The target is the FAD assembly factor SdhE from Pseudomonadota: MINHDDHNRMRWASRRGLLELDLFLEDFVANAYPALGDDMKALYKQLMGEADQDLFEWLMGRSQPDESLKPIVEVIRVHKKAQGRL

The starting binder was a nanobody: EVQLVESGGGVVQPGGSLRLSCAASGFTVNSAFMYWYRQAAGIERELIASIYTAGYIFYVDSVKGRFTISRDNSENTMYLQMNSLRAEDTGLYYCAALVIRKLSGRDYSINLYWGQGTLVTVSS

A model of the two together, with the target as the first chain:
């Protein structure tokens, strides 16, 4: 079931204004986020509370987030690979 | 063990129709993000359609209105109904699945699995 208010809030939170970061998040929040299980949605919400530079470094694979955030970062990265060339 | 097996490819005339199947084992199709890709000769594999667990569906513009992605949970199979086929639709068609499994504690298994491909040839 899609919660439109939750989806709209996350689309808003996902607009970071950093071009490279927005390329990771825009498609994910539009298409994949509403289909996540509740646990993963909660992790995405936590992830949106982190600093833009940290998000970018984690999504690029240049550093690792805290253990609790690793699953959602990996889902976003794998989704990006599925959307692009593999 | 996760496996994806495509079938239903063949030779068809322009304007014709084919239905591709992606039979899944090792996970349920309604619990994964699933995808169809195609690969024309000499070109990189491209995403053409996606179906998500919440019923969200995406199509690239070149197939929108002609192709329909669906799934049948009782057969554990994803389908691609291809209508109004064109020569440019010729290629190998792959299915893929992004499977997310909660393990113990805070651990997850997150994997992208691929099928072997089925060939679609659109020619007169």
């Amino acid at each position: 079931m899609i919660n439109h208010d939750d989806h709209n809030r996350m689309r808003w939170a996902s607009r970071r204004g950093l071009l490279e970061l927005d390329l990771f998040l825009e498609d994910f929040v539009a298409n994949a986020y509403p289909a996540l299980g509740d646990d993963m949605k909660a992790l995405y919400k936590q992830l949106m509370g982190e600093a833009d530079q940290d998000l970018f470094e984690w999504l690029m694979g240049r550093s690792q987030p805290d253990e609790s955030l690793k699953p959602i970062v990996e889902v976003i990265r794998v989704h990006k690979k599925a959307q692009g060339r593999l | 063990e996760v496996q994806l097996v495509e079938s239903g490819g063949g030779v068809v005339q322009p304007g014709g129709s084919l239905r591709l199947s992606c039979a899944a084992s090792g996970f349920t199709v309604n619990s994964a993000f699933m995808y169809w890709y195609r690969q024309a000769a000499g070109i990189e594999r491209e995403l053409i359609a996606s179906i998500y667990t919440a019923g969200y569906i995406f199509y690239v513009d070149s197939v929108k209105g002609r192709f329909t992605i669906s799934r049948d949970n009782s057969e554990n199979t994803m389908y691609l109904q291809m209508n109004s086929l064109r020569a440019e639709d010729t290629g190998l068609y792959y299915c893929a699945a992004l499977v997310i499994r909660k393990l113990s504690g805070r651990d997850y298994s997150i994997n992208l699995y691929w099928g072997q491909g089925t060939l679609v040839t659109v020619s007169s």

The site was mostly helical. The binder's CDR1 and CDR2 loops met target Asn31 through Ala35, while CDR3 lay along the target helix bearing Pro71, Val75, Val78 and His79 and reached across to Asp39 and Met40. Numbering is sequential along each chain and follows no antibody scheme. All structures and binding outcomes here were computed, not measured. Each round was built on and compared with the baseline, the best design so far.

Round 1 changed tyrosine 108 to tryptophan in CDR3, where the tyrosine rested on target Met40 and Pro71. Relative to the baseline, the swap was predicted to favor complex formation. Tryptophan kept both contacts and added target Asp39, so its larger ring probably covered this patch more fully. It was carried forward.

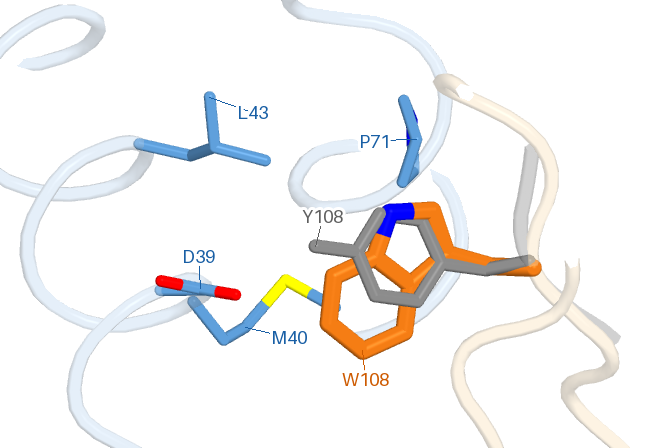
Tyrosine 108 (old, gray) to tryptophan (new, orange), with target Asp39, Met40, Leu43 and Pro71 in blue. These views use one predicted model apiece and draw its polar contacts as dashes; the text follows the consensus of the predictions, so the two can differ.

Round 2 changed isoleucine 110 to leucine, at a CDR3 position touching target Pro71, Glu74, Val75 and Val78. Predicted binding was greatly diminished. The variant could not be placed reliably, leaving no contacts to inspect. Leucine weighs the same as isoleucine but branches farther from the backbone, which suggests that shape mattered against this helix.

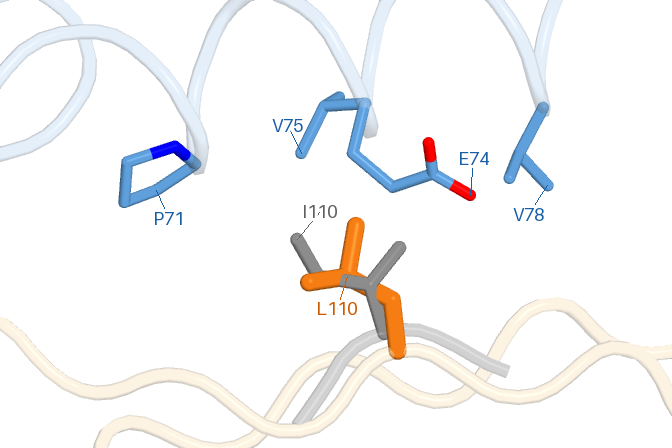
Isoleucine 110 to leucine, with target Pro71, Glu74, Val75 and Val78.

Round 3 changed isoleucine 100 to leucine in CDR3, opposite target Val75. The swap sharply decreased modelled affinity. Leucine still touched Val75, but binder Ile110 lost its contact with target Val78. The altered branching may have disturbed packing elsewhere in the loop.

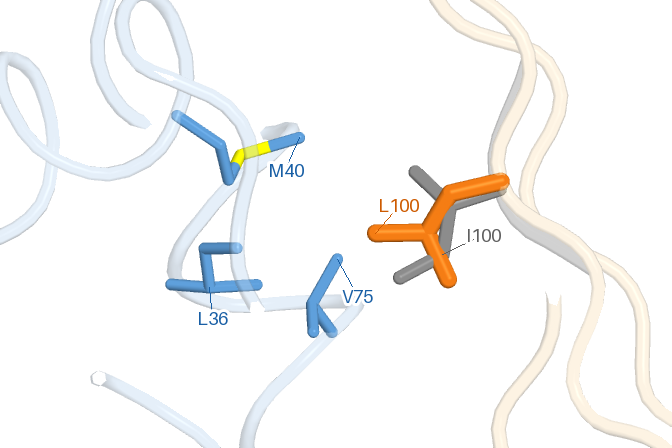
Isoleucine 100 to leucine, with target Leu36, Met40 and Val75.

Round 4 paired phenylalanine 33 to isoleucine in CDR1 with serine 50 to alanine in CDR2. The phenylalanine lay on target Ala32, Ala35 and Leu36, while the serine grazed target Gln83. According to the prediction, the pair made the binder far worse at holding the target. No dependable pose emerged. Losing the flat ring from a nonpolar patch was a plausible cause, but neither swap was tested alone.

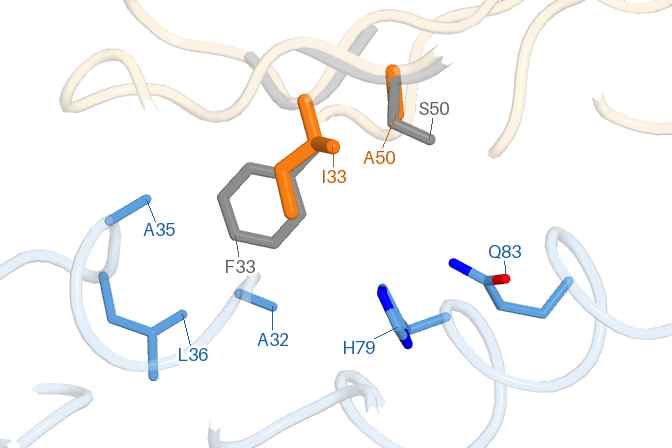
Phenylalanine 33 to isoleucine and serine 50 to alanine, laid onto the earlier pose, with target Ala32, Ala35, Leu36 and Gln83.

Round 5 changed leucine 98 to isoleucine, where CDR3 met target Val78 and His79. The computed verdict was that it stabilized binding. Both contacts remained, while binder Tyr56 gained target Asn31 and binder Leu112 gained target Lys81. Branching nearer the backbone may have helped the binder settle here. Ile98 joined Trp108 in the baseline.

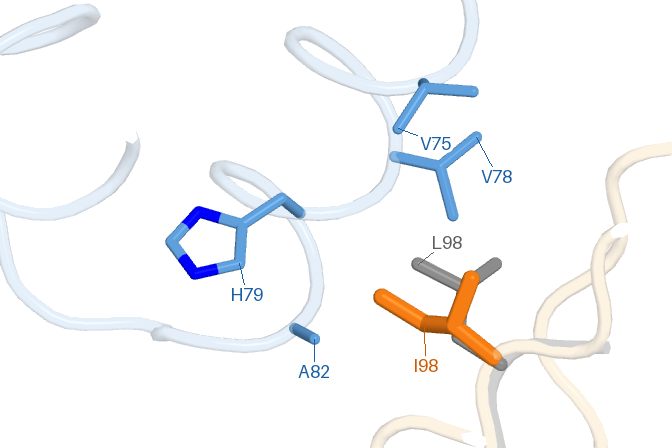
Leucine 98 to isoleucine, with target Val75, Val78, His79 and Ala82.

Round 6 combined phenylalanine 33 to threonine with tyrosine 56 to phenylalanine. Phe33 touched target Ala32 and Ala35, and Tyr56, in CDR2, touched target Asn31. This form was predicted to perform far worse than the baseline, and its placement was uncertain. A small polar threonine would be a poor substitute for a ring lying on alanines, although the second swap could also have contributed.

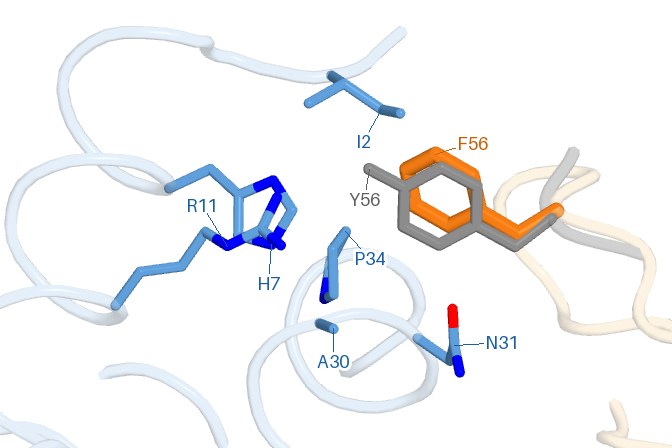
Tyrosine 56 to phenylalanine, laid onto the earlier pose, with target Ile2, Asn31 and Pro34.

Round 7 made two CDR2 swaps, tyrosine 52 to leucine and tyrosine 56 to valine. Both rings touched target Asn31, and Tyr52 also met target Ala32 and His79, hydrogen bonding to the latter. In the model, the pair seemed to strongly disfavor complex formation. Leu52 kept Asn31 and Ala32 but lost His79. Val56 touched target Asn31 and Pro34, and binder Thr53 gained packing on target Ala35, which apparently could not compensate.

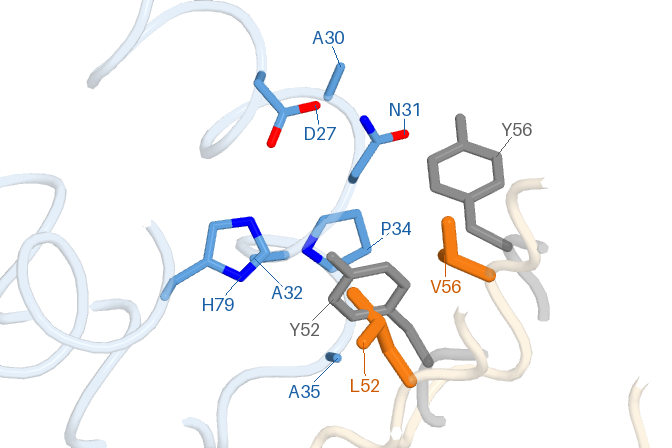
Tyrosine 52 to leucine and tyrosine 56 to valine, with target Asn31, Ala32, Pro34 and His79.

Round 8 tested tyrosine 52 to leucine alone, again replacing the ring between target Asn31, Ala32 and His79. Predicted binding fell steeply, so this swap was enough for a large loss. Leucine touched only target Ala32 and Ala35. Binder Tyr56 shifted from Asn31 to Ala35, and binder Tyr35 picked up a hydrogen bond to His79. Leucine probably lacked the reach and the hydroxyl to bridge the two target segments.

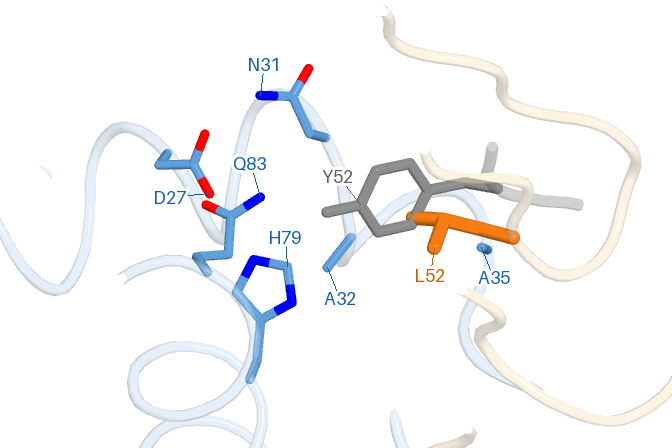
Tyrosine 52 to leucine, with target Asn31, Ala32, Ala35 and His79.

Round 9 changed isoleucine 100 to tyrosine and lysine 102 to histidine in CDR3. The isoleucine touched target Val75, and the lysine formed a salt bridge with target Asp39. Together the swaps decreased predicted affinity. Tyr100 left Val75 for target Leu36 and Met40 and hydrogen bonded to the backbone of target Gly37, while binder Arg106 gained target Ser68. His102, shorter and mostly uncharged, only brushed Asp39. The new contacts seemed to be worth less than those surrendered.

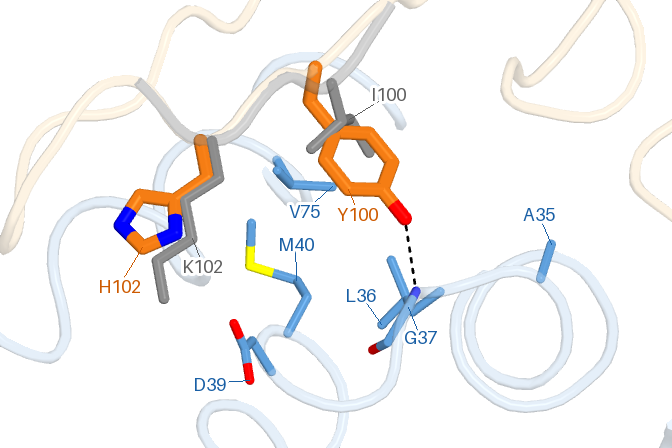
Isoleucine 100 to tyrosine and lysine 102 to histidine, with target Leu36, Gly37, Asp39, Met40 and Val75.

Round 10 changed glycine 55 to glutamate and tyrosine 56 to leucine in CDR2. The glycine had no consistent partner, and the tyrosine touched target Asn31. According to the prediction, the pair made the binder better at holding the target. Leu56 lay against target Ile2 and Pro34, and Glu55 skimmed Ile2. Binder Thr53 traded its hydrogen bond to the backbone of target Ala35 for packing, while binder Ala54 and Leu112 lost target Ala35 and Lys81, respectively. Leucine's nonpolar partners may explain the gain, but the credit could not be divided. Both swaps entered the baseline.

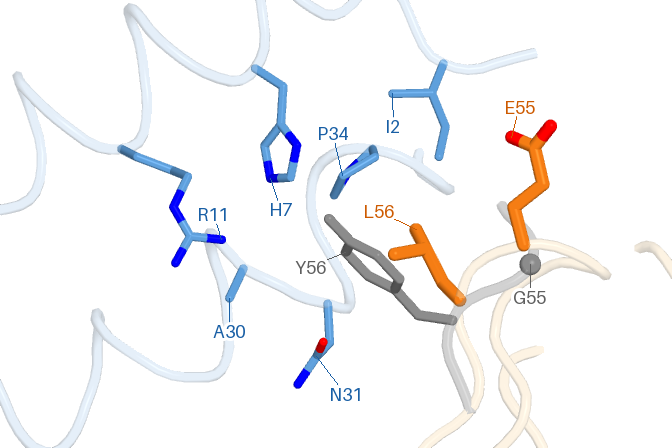
Glycine 55 to glutamate and tyrosine 56 to leucine, with target Ile2, Asn31 and Pro34.

Round 11 changed isoleucine 98 to glutamate and arginine 106 to isoleucine in CDR3. Ile98 sat on target Val78 and His79, and Arg106 lightly touched target Ser68 and Pro71. The pair was computed to be strongly destabilizing for binding. The binder adopted a different pose, with Glu98 forming salt bridges to target Arg9 and Lys45 near the like charge of target Asp6, and Ile106 grazing target Asp39. The cost of burying a charge against Val78 may have driven the move.

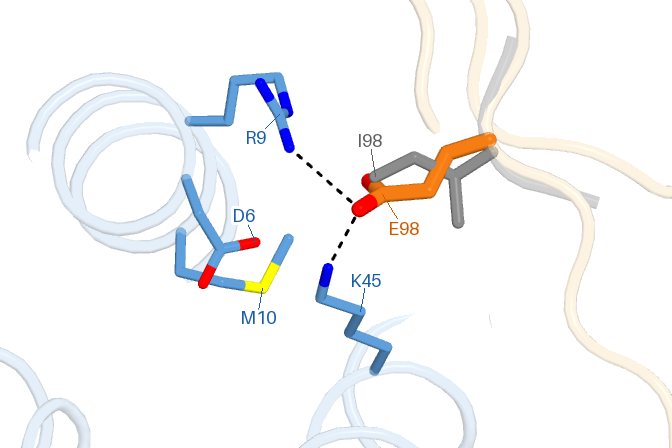
Isoleucine 98 to glutamate, with the old binder laid onto the new pose beside target Asp6, Arg9, Met10 and Lys45.

Round 12 changed arginine 106 to tyrosine, at the fringe of target Ser68 and Pro71. This form was predicted to perform about on a par with the baseline and was not kept. Tyrosine made only glancing contact with Pro71, suggesting that neither side chain contributed much.

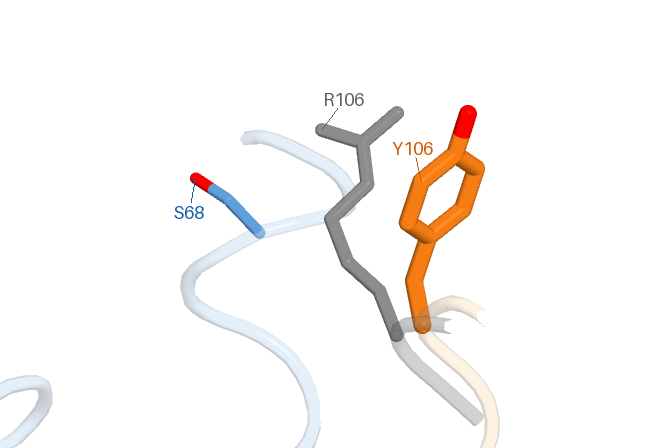
Arginine 106 to tyrosine, with target Ser68.

Round 13 changed isoleucine 98 to tyrosine and isoleucine 110 to valine. Ile98 touched target Val78 and His79, and Ile110 spanned target Pro71, Glu74, Val75 and Val78. Relative to the baseline, the pair was predicted to strongly disfavor complex formation. Tyr98 kept its partners and added packing and a backbone hydrogen bond at Val75, while Val110 lost Pro71. Crowding by the ring, the shorter reach of valine, or both could have been responsible.

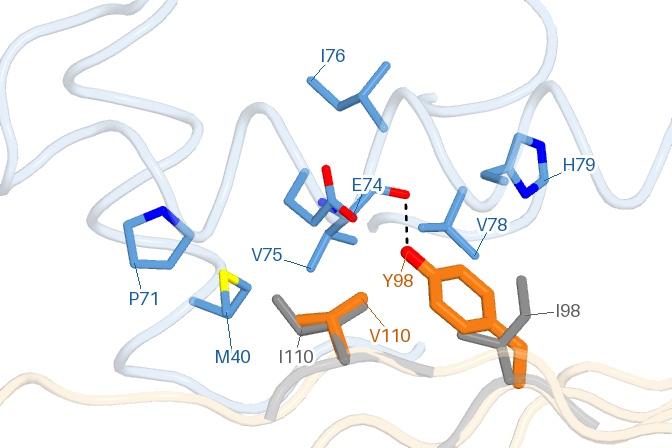
Isoleucine 98 to tyrosine and isoleucine 110 to valine, with target Pro71, Glu74, Val75, Val78 and His79.

Round 14 changed tryptophan 108 to leucine, where the ring covered target Asp39, Met40 and Pro71. Modelled binding was diminished. Leucine kept only Pro71, binder Lys102 lost its salt bridge to Asp39, and binder Phe33 lost target Leu36. As in round 1, broad coverage seemed to count, and the large ring may also have steadied the salt bridge.

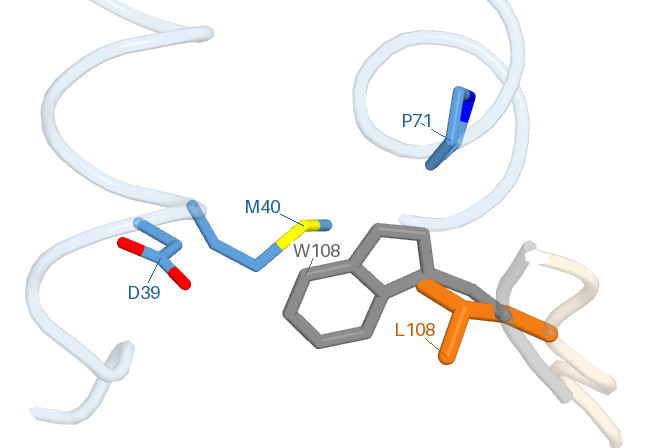
Tryptophan 108 to leucine, with target Asp39, Met40 and Pro71.

Round 15 changed tyrosine 52 to aspartate, at the position touching target Asn31 and Ala32 and hydrogen bonding to His79. The swap greatly decreased predicted affinity. Aspartate touched only target Ala35. Binder Thr53 reverted from packing to its backbone hydrogen bond there, and binder Ala54 met target Pro34 and Ala35. Like leucine, aspartate was probably too short to reach His79, so its polarity was of little use.

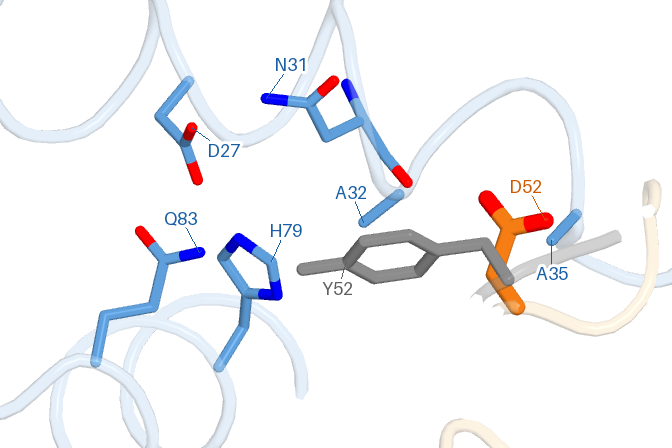
Tyrosine 52 to aspartate, with target Asn31, Ala32, Ala35 and His79.

Round 16 paired tyrosine 35 to isoleucine in CDR1 with glutamate 55 to aspartate in CDR2. The tyrosine rested on target Ala82, and the glutamate just reached target Ile2. The prediction made this binder far worse at holding the target and gave no trustworthy pose. Losing the ring seemed the likelier cause, given its firmer contact, but the swaps were not separated.

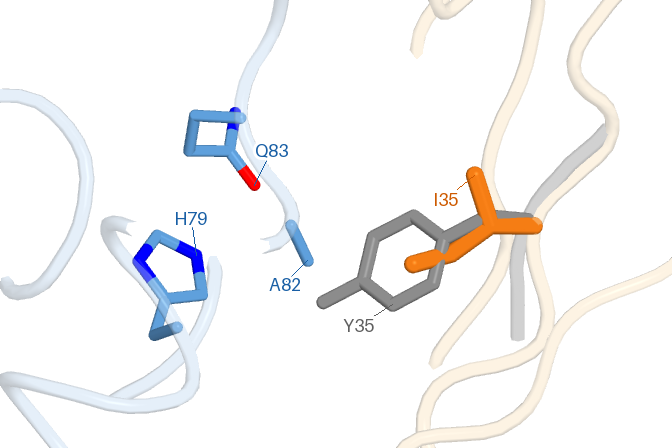
Tyrosine 35 to isoleucine, laid onto the earlier pose, with target His79, Ala82 and Gln83.

Round 17 changed leucine 56 to phenylalanine, against target Ile2 and Pro34. The computed verdict was roughly neutral for binding, and leucine stayed. Phenylalanine kept both contacts and added target His7 without evident benefit, so this spot appeared to accept either hydrophobic shape.

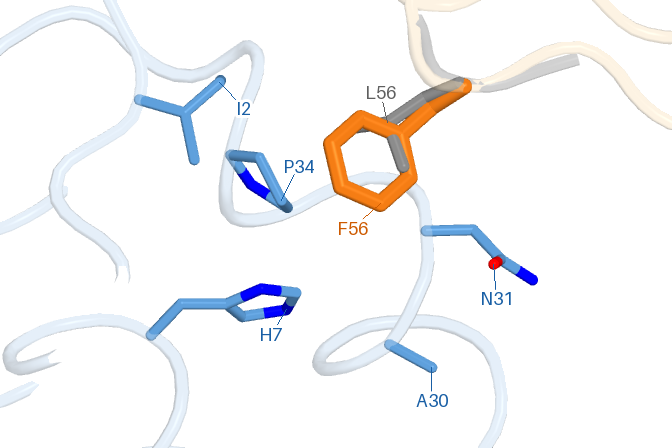
Leucine 56 to phenylalanine, with target Ile2, His7 and Pro34.

The best design was the baseline set in round 10, carrying Glu55, Leu56, Ile98 and Trp108. It was predicted to bind far better than the start, with a confidently modelled interface. Its sequence was: EVQLVESGGGVVQPGGSLRLSCAASGFTVNSAFMYWYRQAAGIERELIASIYTAELIFYVDSVKGRFTISRDNSENTMYLQMNSLRAEDTGLYYCAAIVIRKLSGRDWSINLYWGQGTLVTVSS

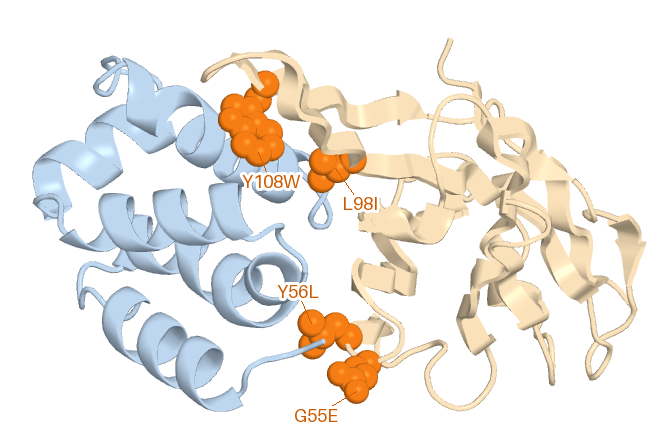
The whole final complex, with the target pale blue, the binder pale orange and side chains that differ from the start as orange spheres.

Against this target, the predictions favored closely fitted hydrophobic side chains in CDR3. Isoleucine did best at binder positions 98, 100 and 110, along the target helix from Pro71 to His79, where even leucine fared worse. Tryptophan was preferred at 108 over target Met40 and Pro71, alongside a lysine at 102 to pair with target Asp39. In CDR2, the predictions favored tyrosine at 52, linking target Asn31 and Ala32 to His79. Binder Phe33 and Tyr35 also looked worth keeping, though that evidence came only from paired swaps.

There was more freedom at the edges, with leucine or phenylalanine at binder position 56, next to Glu55, and arginine or tyrosine at 106. The predictions argued against shortening 52 or 108, changing the branching of the three isoleucines and, less directly, putting a charge or a large ring at 98. New hydrogen bonds and salt bridges did not rescue variants that gave up this central packing.